Nanobody variants against an anaerobic benzoate catabolism regulator

How does a protein hold on to a surface where greasy and charged groups lie side by side? Burying hydrocarbon is generally favorable, but taking water away from a charge is costly unless a partner makes up for it. That is the problem posed by our target, an anaerobic benzoate catabolism transcriptional regulator from Roseobacteraceae, at a largely helical site where tryptophan and leucine sit among arginines, histidines and a lysine. All structures and binding effects here are computed rather than measured, and may be mistaken.

Here is the target: MTHHADIHVGKRIRHHRWLKGVTQQQLAEAVGIKFQQIQKYETGANRVSASRLWDIAATLDIPVAHFFDGIEDGAAPRQDVDSKDEAQLVADFRRLAKHQKTALRNVQSAILEVSF

And here is our starting binder, a nanobody: EVQLVESGGGLVQPGGSLTLSCAASGSTSRIYITAWYRQAPGKKRELVAGIFRDGDIYYMDSVKGRFTISRDNAKNSVYLQMNSLRAEDTAVYYCAALVRLSPGSADPTAYWGQGTLVTVSS

Numbering is sequential along each chain and follows no antibody scheme. At the start, the nanobody's binding loops, CDR1, CDR2 and CDR3, gather around the target's Trp18 and Leu19, with help from the framework. Each round makes one replacement in the current lead, the best design so far, and is judged against it.

We begin in CDR3 with Arg100 to Pro, and the predicted affinity climbs sharply. The arginine lies against the target's Trp18 but brings its positive charge near the target's Arg14. Proline keeps the tryptophan contact without the charge, and binder Asp107 gains a hydrogen bond to the backbone of target Gln24. Relief of repulsion is a likely reason, perhaps helped by a stiffer loop. This variant becomes the current lead.

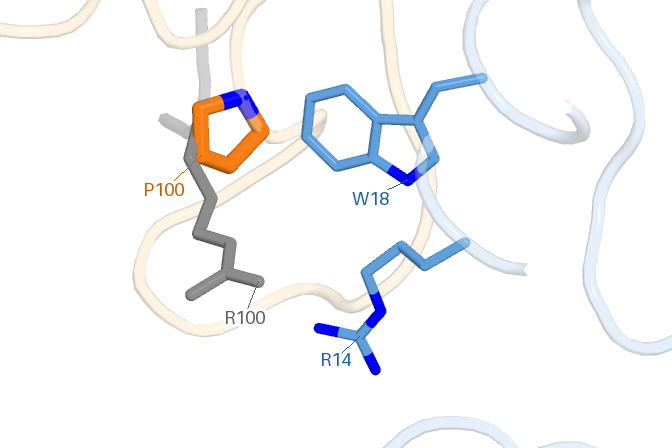
Arg100 to Pro beside target Arg14 and Trp18, with the old side chain gray, the new one orange and target residues blue. Throughout, dashed lines are the polar contacts of just the one model drawn; the description keeps to bonds found in a majority of the models.

Round two, Pro108 to Phe in CDR3, is a large predicted regression from the current lead. The proline rests against the target's Trp18, whereas the phenylalanine variant cannot be placed reliably on the target. The bigger ring may fit poorly, but we have no trustworthy contacts to check. Pro108 stays.

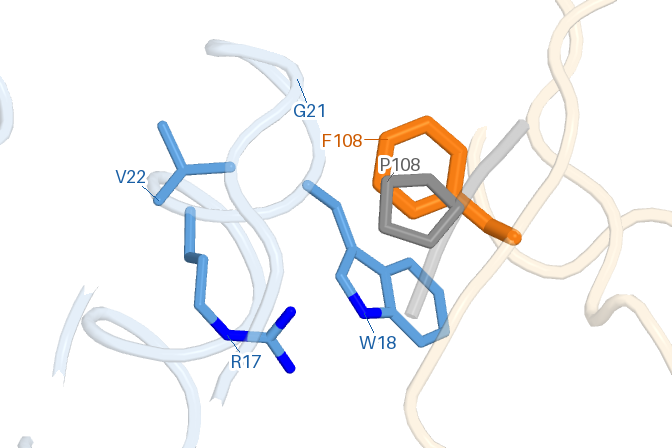
Pro108 to Phe, with target Arg17, Trp18, Gly21 and Val22.

Following Ser105 to Met, also in CDR3, computed binding is greatly reduced. The serine only grazes the target's Trp18, and methionine finds no lasting contact. So small a change in contacts does not explain so large a loss. We keep the serine.

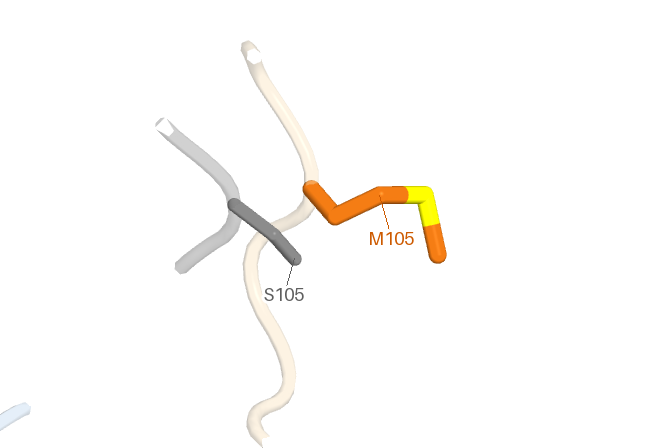
Ser105 to Met, with no target residue near enough to be drawn.

According to the prediction, Ala106 to Ser makes the binder no better or worse at holding the target. Either residue at this CDR3 position lies against target Gln24 and hydrogen-bonds through its own backbone to target Arg17 and Trp18. An added hydroxyl presumably matters little to bonds made by the main chain. The current lead keeps alanine.

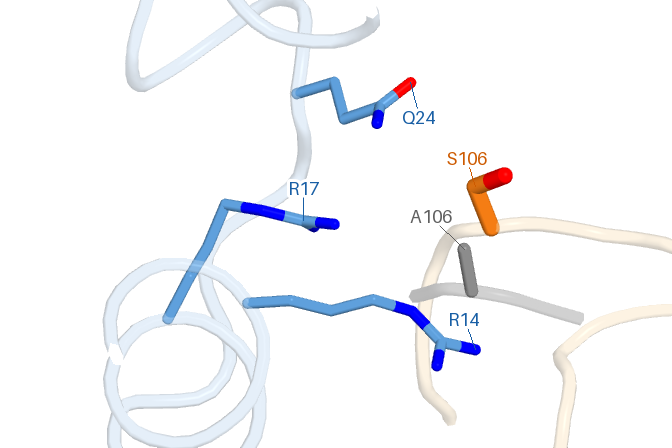
Ala106 to Ser, with target Arg14, Arg17 and Gln24.

In CDR2, Phe52 to Asn leaves the nanobody a much weaker predicted binder. Phenylalanine spans the target's His15 and Leu19, while asparagine reaches only His15. The binder also shifts, and its Asp54 and Asp56 lose their salt bridges to target Lys11. The aromatic ring seems to cover the leucine and position the loop in a way that a small polar amide cannot. Phe52 remains.

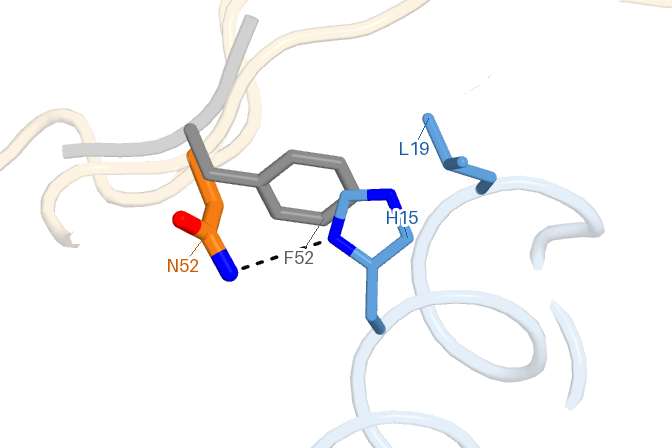
Phe52 to Asn, with target His15 and Leu19.

Round six is Asp107 to Gln in CDR3, and this variant is expected to bind far less readily than the current lead. The aspartate forms a salt bridge with target Arg17, touches Thr23 and hydrogen-bonds to the backbone of Gln24. With glutamine, no dependable bound arrangement emerges. A longer, neutral side chain probably cannot stand in for that carboxylate, and we keep Asp107.

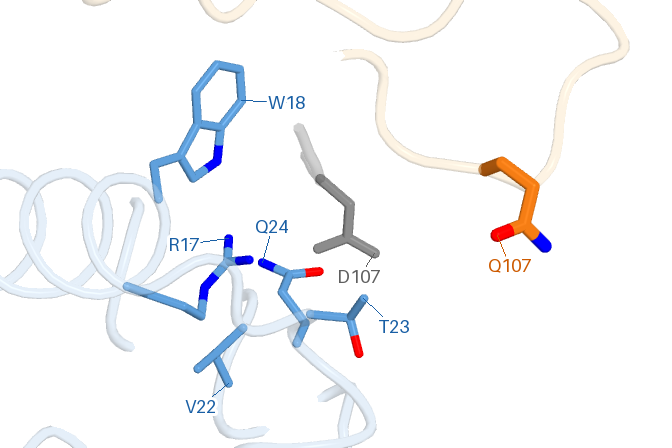
Asp107 to Gln, laid onto the earlier design's pose, with target Arg17, Trp18, Val22, Thr23 and Gln24.

With Val99 to Ile, the modelled affinity is essentially preserved. Both side chains at this CDR3 position merely brush the target's Trp18, so the extra carbon appears to have little to do at the interface. Valine stays.

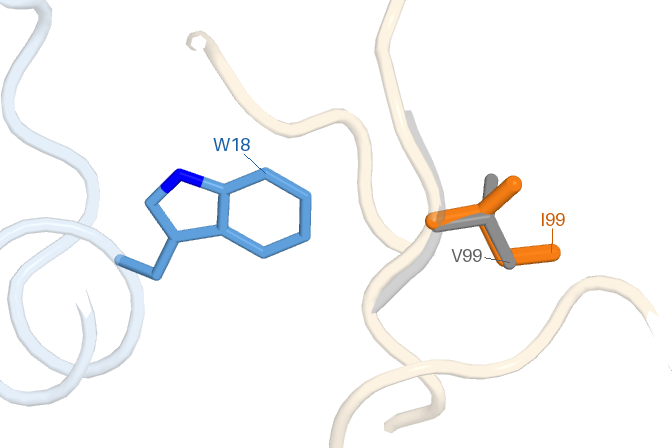
Val99 to Ile near target Trp18, with the old binder laid onto the new pose.

Round eight, Ile33 to Ala in CDR1, is a predicted improvement on the current lead. Isoleucine leans on the target's Trp18, and alanine has no persistent target contact. Meanwhile binder Asp56 gives up its salt bridge to target Lys11, comes against Arg12 and hydrogen-bonds to His15. Removing bulk may let the neighboring loop settle more comfortably, which is a reason to look beyond the replaced residue when judging a variant. We carry Ala33 forward.

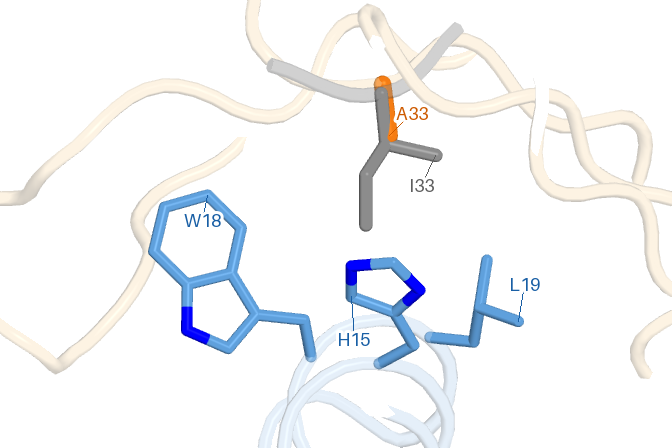
Ile33 to Ala, with target His15, Trp18 and Leu19.

After Pro100 to Trp in CDR3, predicted binding is greatly reduced. Proline sits against the target's Trp18, but the incoming tryptophan holds no steady contact. A new salt bridge between binder Lys64 and target Asp69 does not make up the difference. Since arginine and tryptophan both fare worse than proline, removing the positive charge is apparently not enough, and compactness or loop shape may matter too. Pro100 stays.

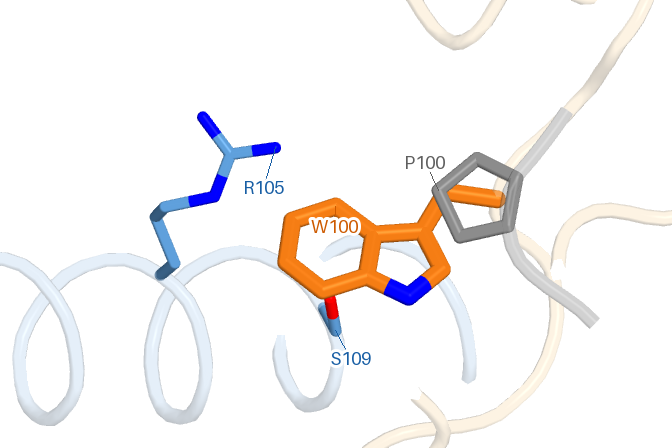
Pro100 to Trp, with the target's Arg105 and Ser109 and the old binder laid onto the new pose.

By the prediction, Tyr58 to Met in CDR2 makes the binder better at holding the target. Tyrosine touches the target's His16, Leu19 and His66. Methionine keeps His16 and Leu19, leaves His66 and reaches Arg12 and His15, while binder Asp56 stops nestling against that arginine. A flexible, nonpolar chain may follow this helix more closely than a rigid ring does. Met58 joins the current lead.

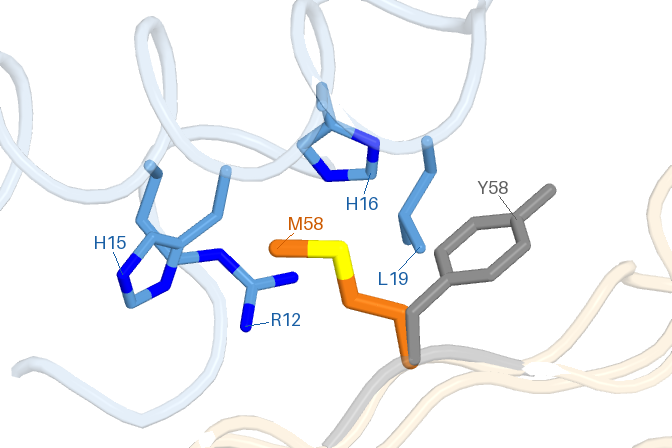
Tyr58 to Met, with target Arg12, His15, His16 and Leu19 and the old binder laid onto the new pose.

Pro108 to Phe, now in a design carrying Ala33 and Met58, leaves the nanobody a weaker predicted binder. This time we can see the phenylalanine keeping proline's contact with target Trp18 and adding Gly21. More contact evidently need not mean better binding. Both rounds at this position would make sense if proline's compact ring helps to shape CDR3, and we retain it.

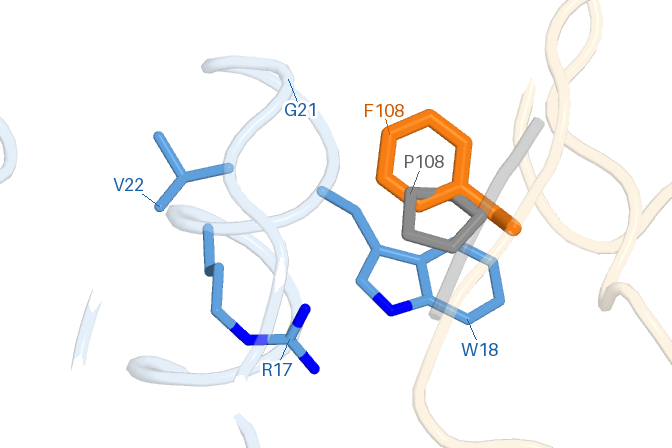
Pro108 to Phe, with target Arg17, Trp18, Gly21 and Val22 and the old binder laid onto the new pose.

Round twelve is Asp107 to Lys, a variant expected to bind far less readily than the current lead. Where aspartate engages target Arg17, Thr23 and Gln24, lysine yields no convincing placement of the binder. It would bring a positive charge toward the arginine, but neutral glutamine also fares badly, so the shared cause is probably the missing carboxylate. Asp107 remains.

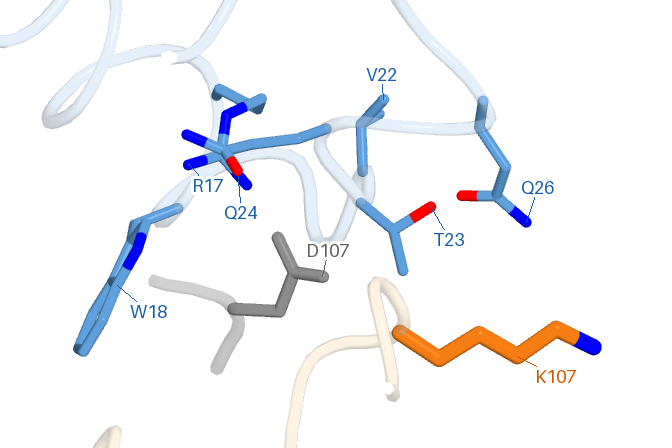
Asp107 to Lys, laid onto the earlier design's pose, with target Arg17, Trp18, Val22, Thr23, Gln24 and Gln26.

With Ala35 to Leu in CDR1, the computed affinity drops steeply. Alanine scarcely reaches the target's Leu19; leucine presses against it, and the binder moves. Binder Tyr32 and Asp54 gain hydrogen bonds to target His15, with the tyrosine also resting on it. But binder Tyr37 loses its hydrogen bond to the Leu19 backbone, Phe52 comes off target Trp18, and Asp56 loses its bond to His15. The larger side chain seems to act as a wedge, and alanine stays.

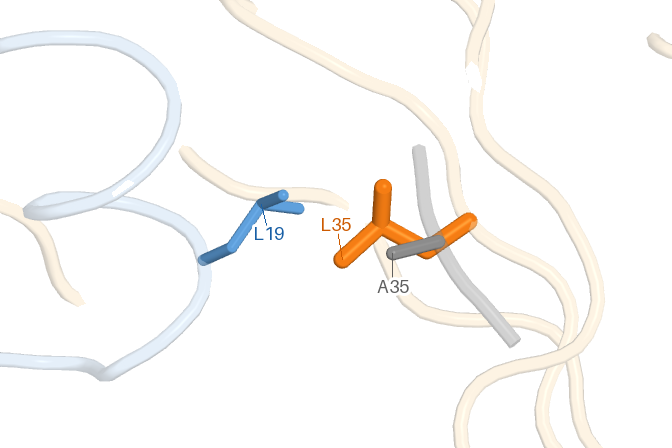
Ala35 to Leu, with target Leu19.

Round fourteen, Tyr32 to Glu in CDR1, is a predicted improvement on the current lead. Both residues lie against the target's Trp18, although the binder sits somewhat differently afterward. A negative charge may suit this arginine-rich surface, but the glutamate makes no salt bridge, so the contacts leave the cause open. We carry Glu32 forward.

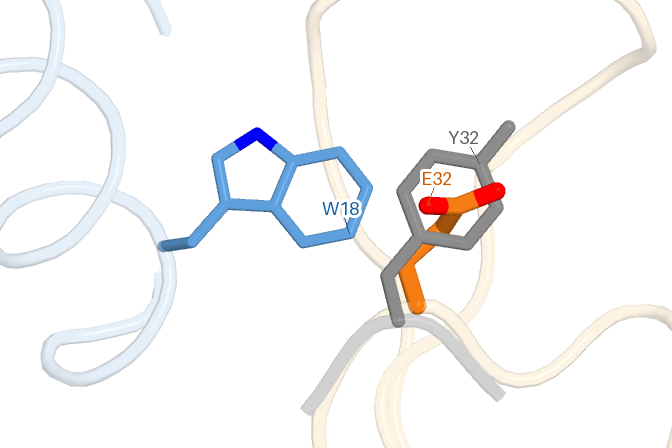
Tyr32 to Glu, with target Trp18.

Following Ala106 to Gln in CDR3, modelled binding is about unaltered. The residue's backbone still hydrogen-bonds to target Arg17 and Trp18, and the contact with Gln24 persists. Alanine, serine and glutamine thus behave alike, supporting the idea that the main chain does the work here. We keep alanine.

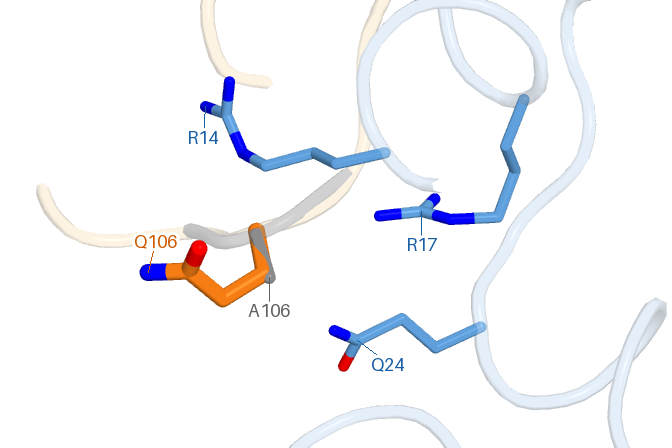
Ala106 to Gln, with target Arg14, Arg17 and Gln24 and the old binder laid onto the new pose.

According to the prediction, Leu98 to Ile in CDR3 makes the binder about as good at holding the target as before. Leucine touches target Trp18 and Leu19, and isoleucine only Trp18. Elsewhere, binder Pro108 picks up target Gly21, while Met58 loses target Arg12. These changes may be minor or may cancel out. Leu98 stays.

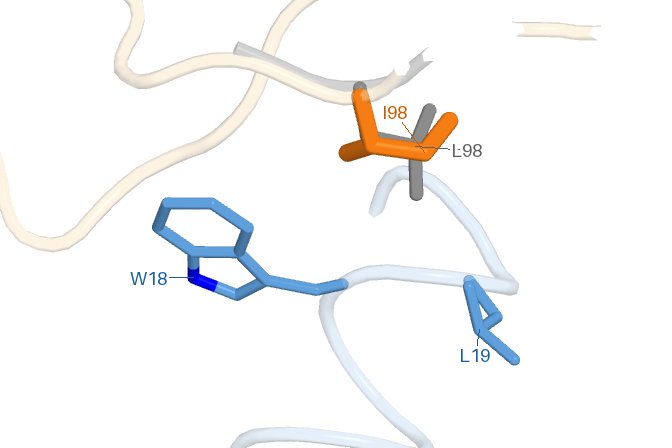
Leu98 to Ile, with target Trp18 and Leu19.

Val99 to Glu leaves the nanobody a roughly equal predicted binder. Glutamate, like valine, only skims the target's Trp18, and neighboring binder Leu98 loses touch with target Leu19 at no evident cost. Position 99 seems peripheral enough to take either a hydrocarbon or an acid. The current lead keeps valine.

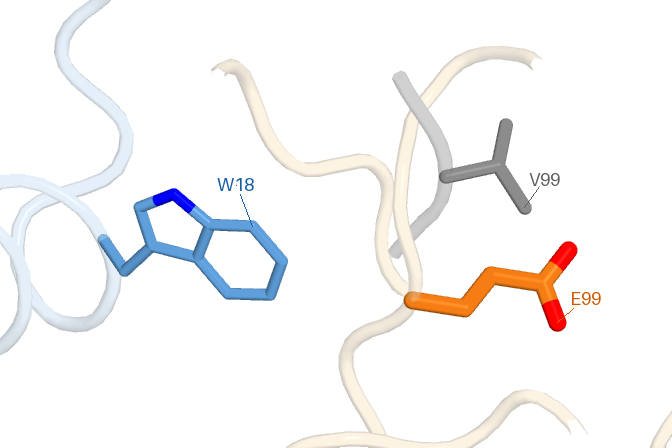
Val99 to Glu, with target Trp18.

The best design of the series is therefore the one from round fourteen, combining Arg100 to Pro, Ile33 to Ala, Tyr58 to Met and Tyr32 to Glu. It is predicted to bind far better than the start, and its interface is modelled with confidence.

Here is its sequence: EVQLVESGGGLVQPGGSLTLSCAASGSTSRIEATAWYRQAPGKKRELVAGIFRDGDIMYMDSVKGRFTISRDNAKNSVYLQMNSLRAEDTAVYYCAALVPLSPGSADPTAYWGQGTLVTVSS

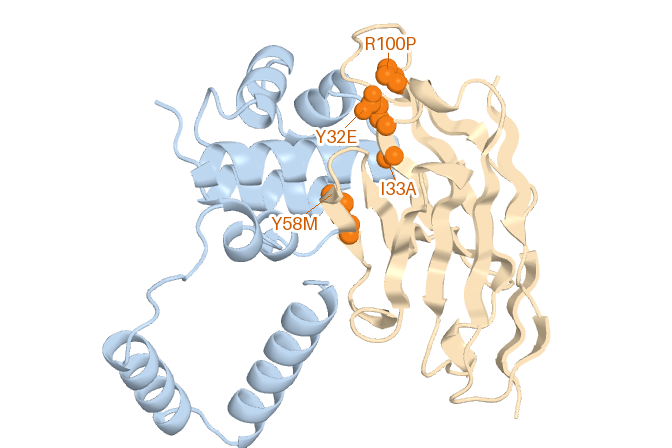
The whole final complex, with the target pale blue, the binder pale orange and the side chains that differ from the start as orange spheres.

So what does this target want from a binder? The predictions favor a close, mostly nonpolar cover over its Trp18 and Leu19. Binder Phe52 and Leu98 touch both; Glu32, Pro100 and Pro108 flank the tryptophan; and Leu47 and Met58 meet the leucine, whose backbone hydrogen-bonds to binder Tyr37. Among the residues tried, the preference is for an aromatic ring at 52, flexible methionine at 58, proline at 100 and 108, leucine or isoleucine at 98, glutamate at 32 and small side chains at 33 and 35.

Around that center, the predictions favor matching charges, most clearly binder Asp107 against target Arg17. The final model also pairs binder Asp56 with target Arg12 and His15, Asp61 with target His66, and Lys64 with target Asp69, though no round replaces those residues. Binder position 106 contributes backbone hydrogen bonds and, like 99, tolerates the alternatives tried. The predictions argue against losing the carboxylate at 107, putting a positive charge at 100 beside target Arg14, trading the ring at 52 for a small polar group, and adding bulk at binder positions 35, 100, 105 or 108.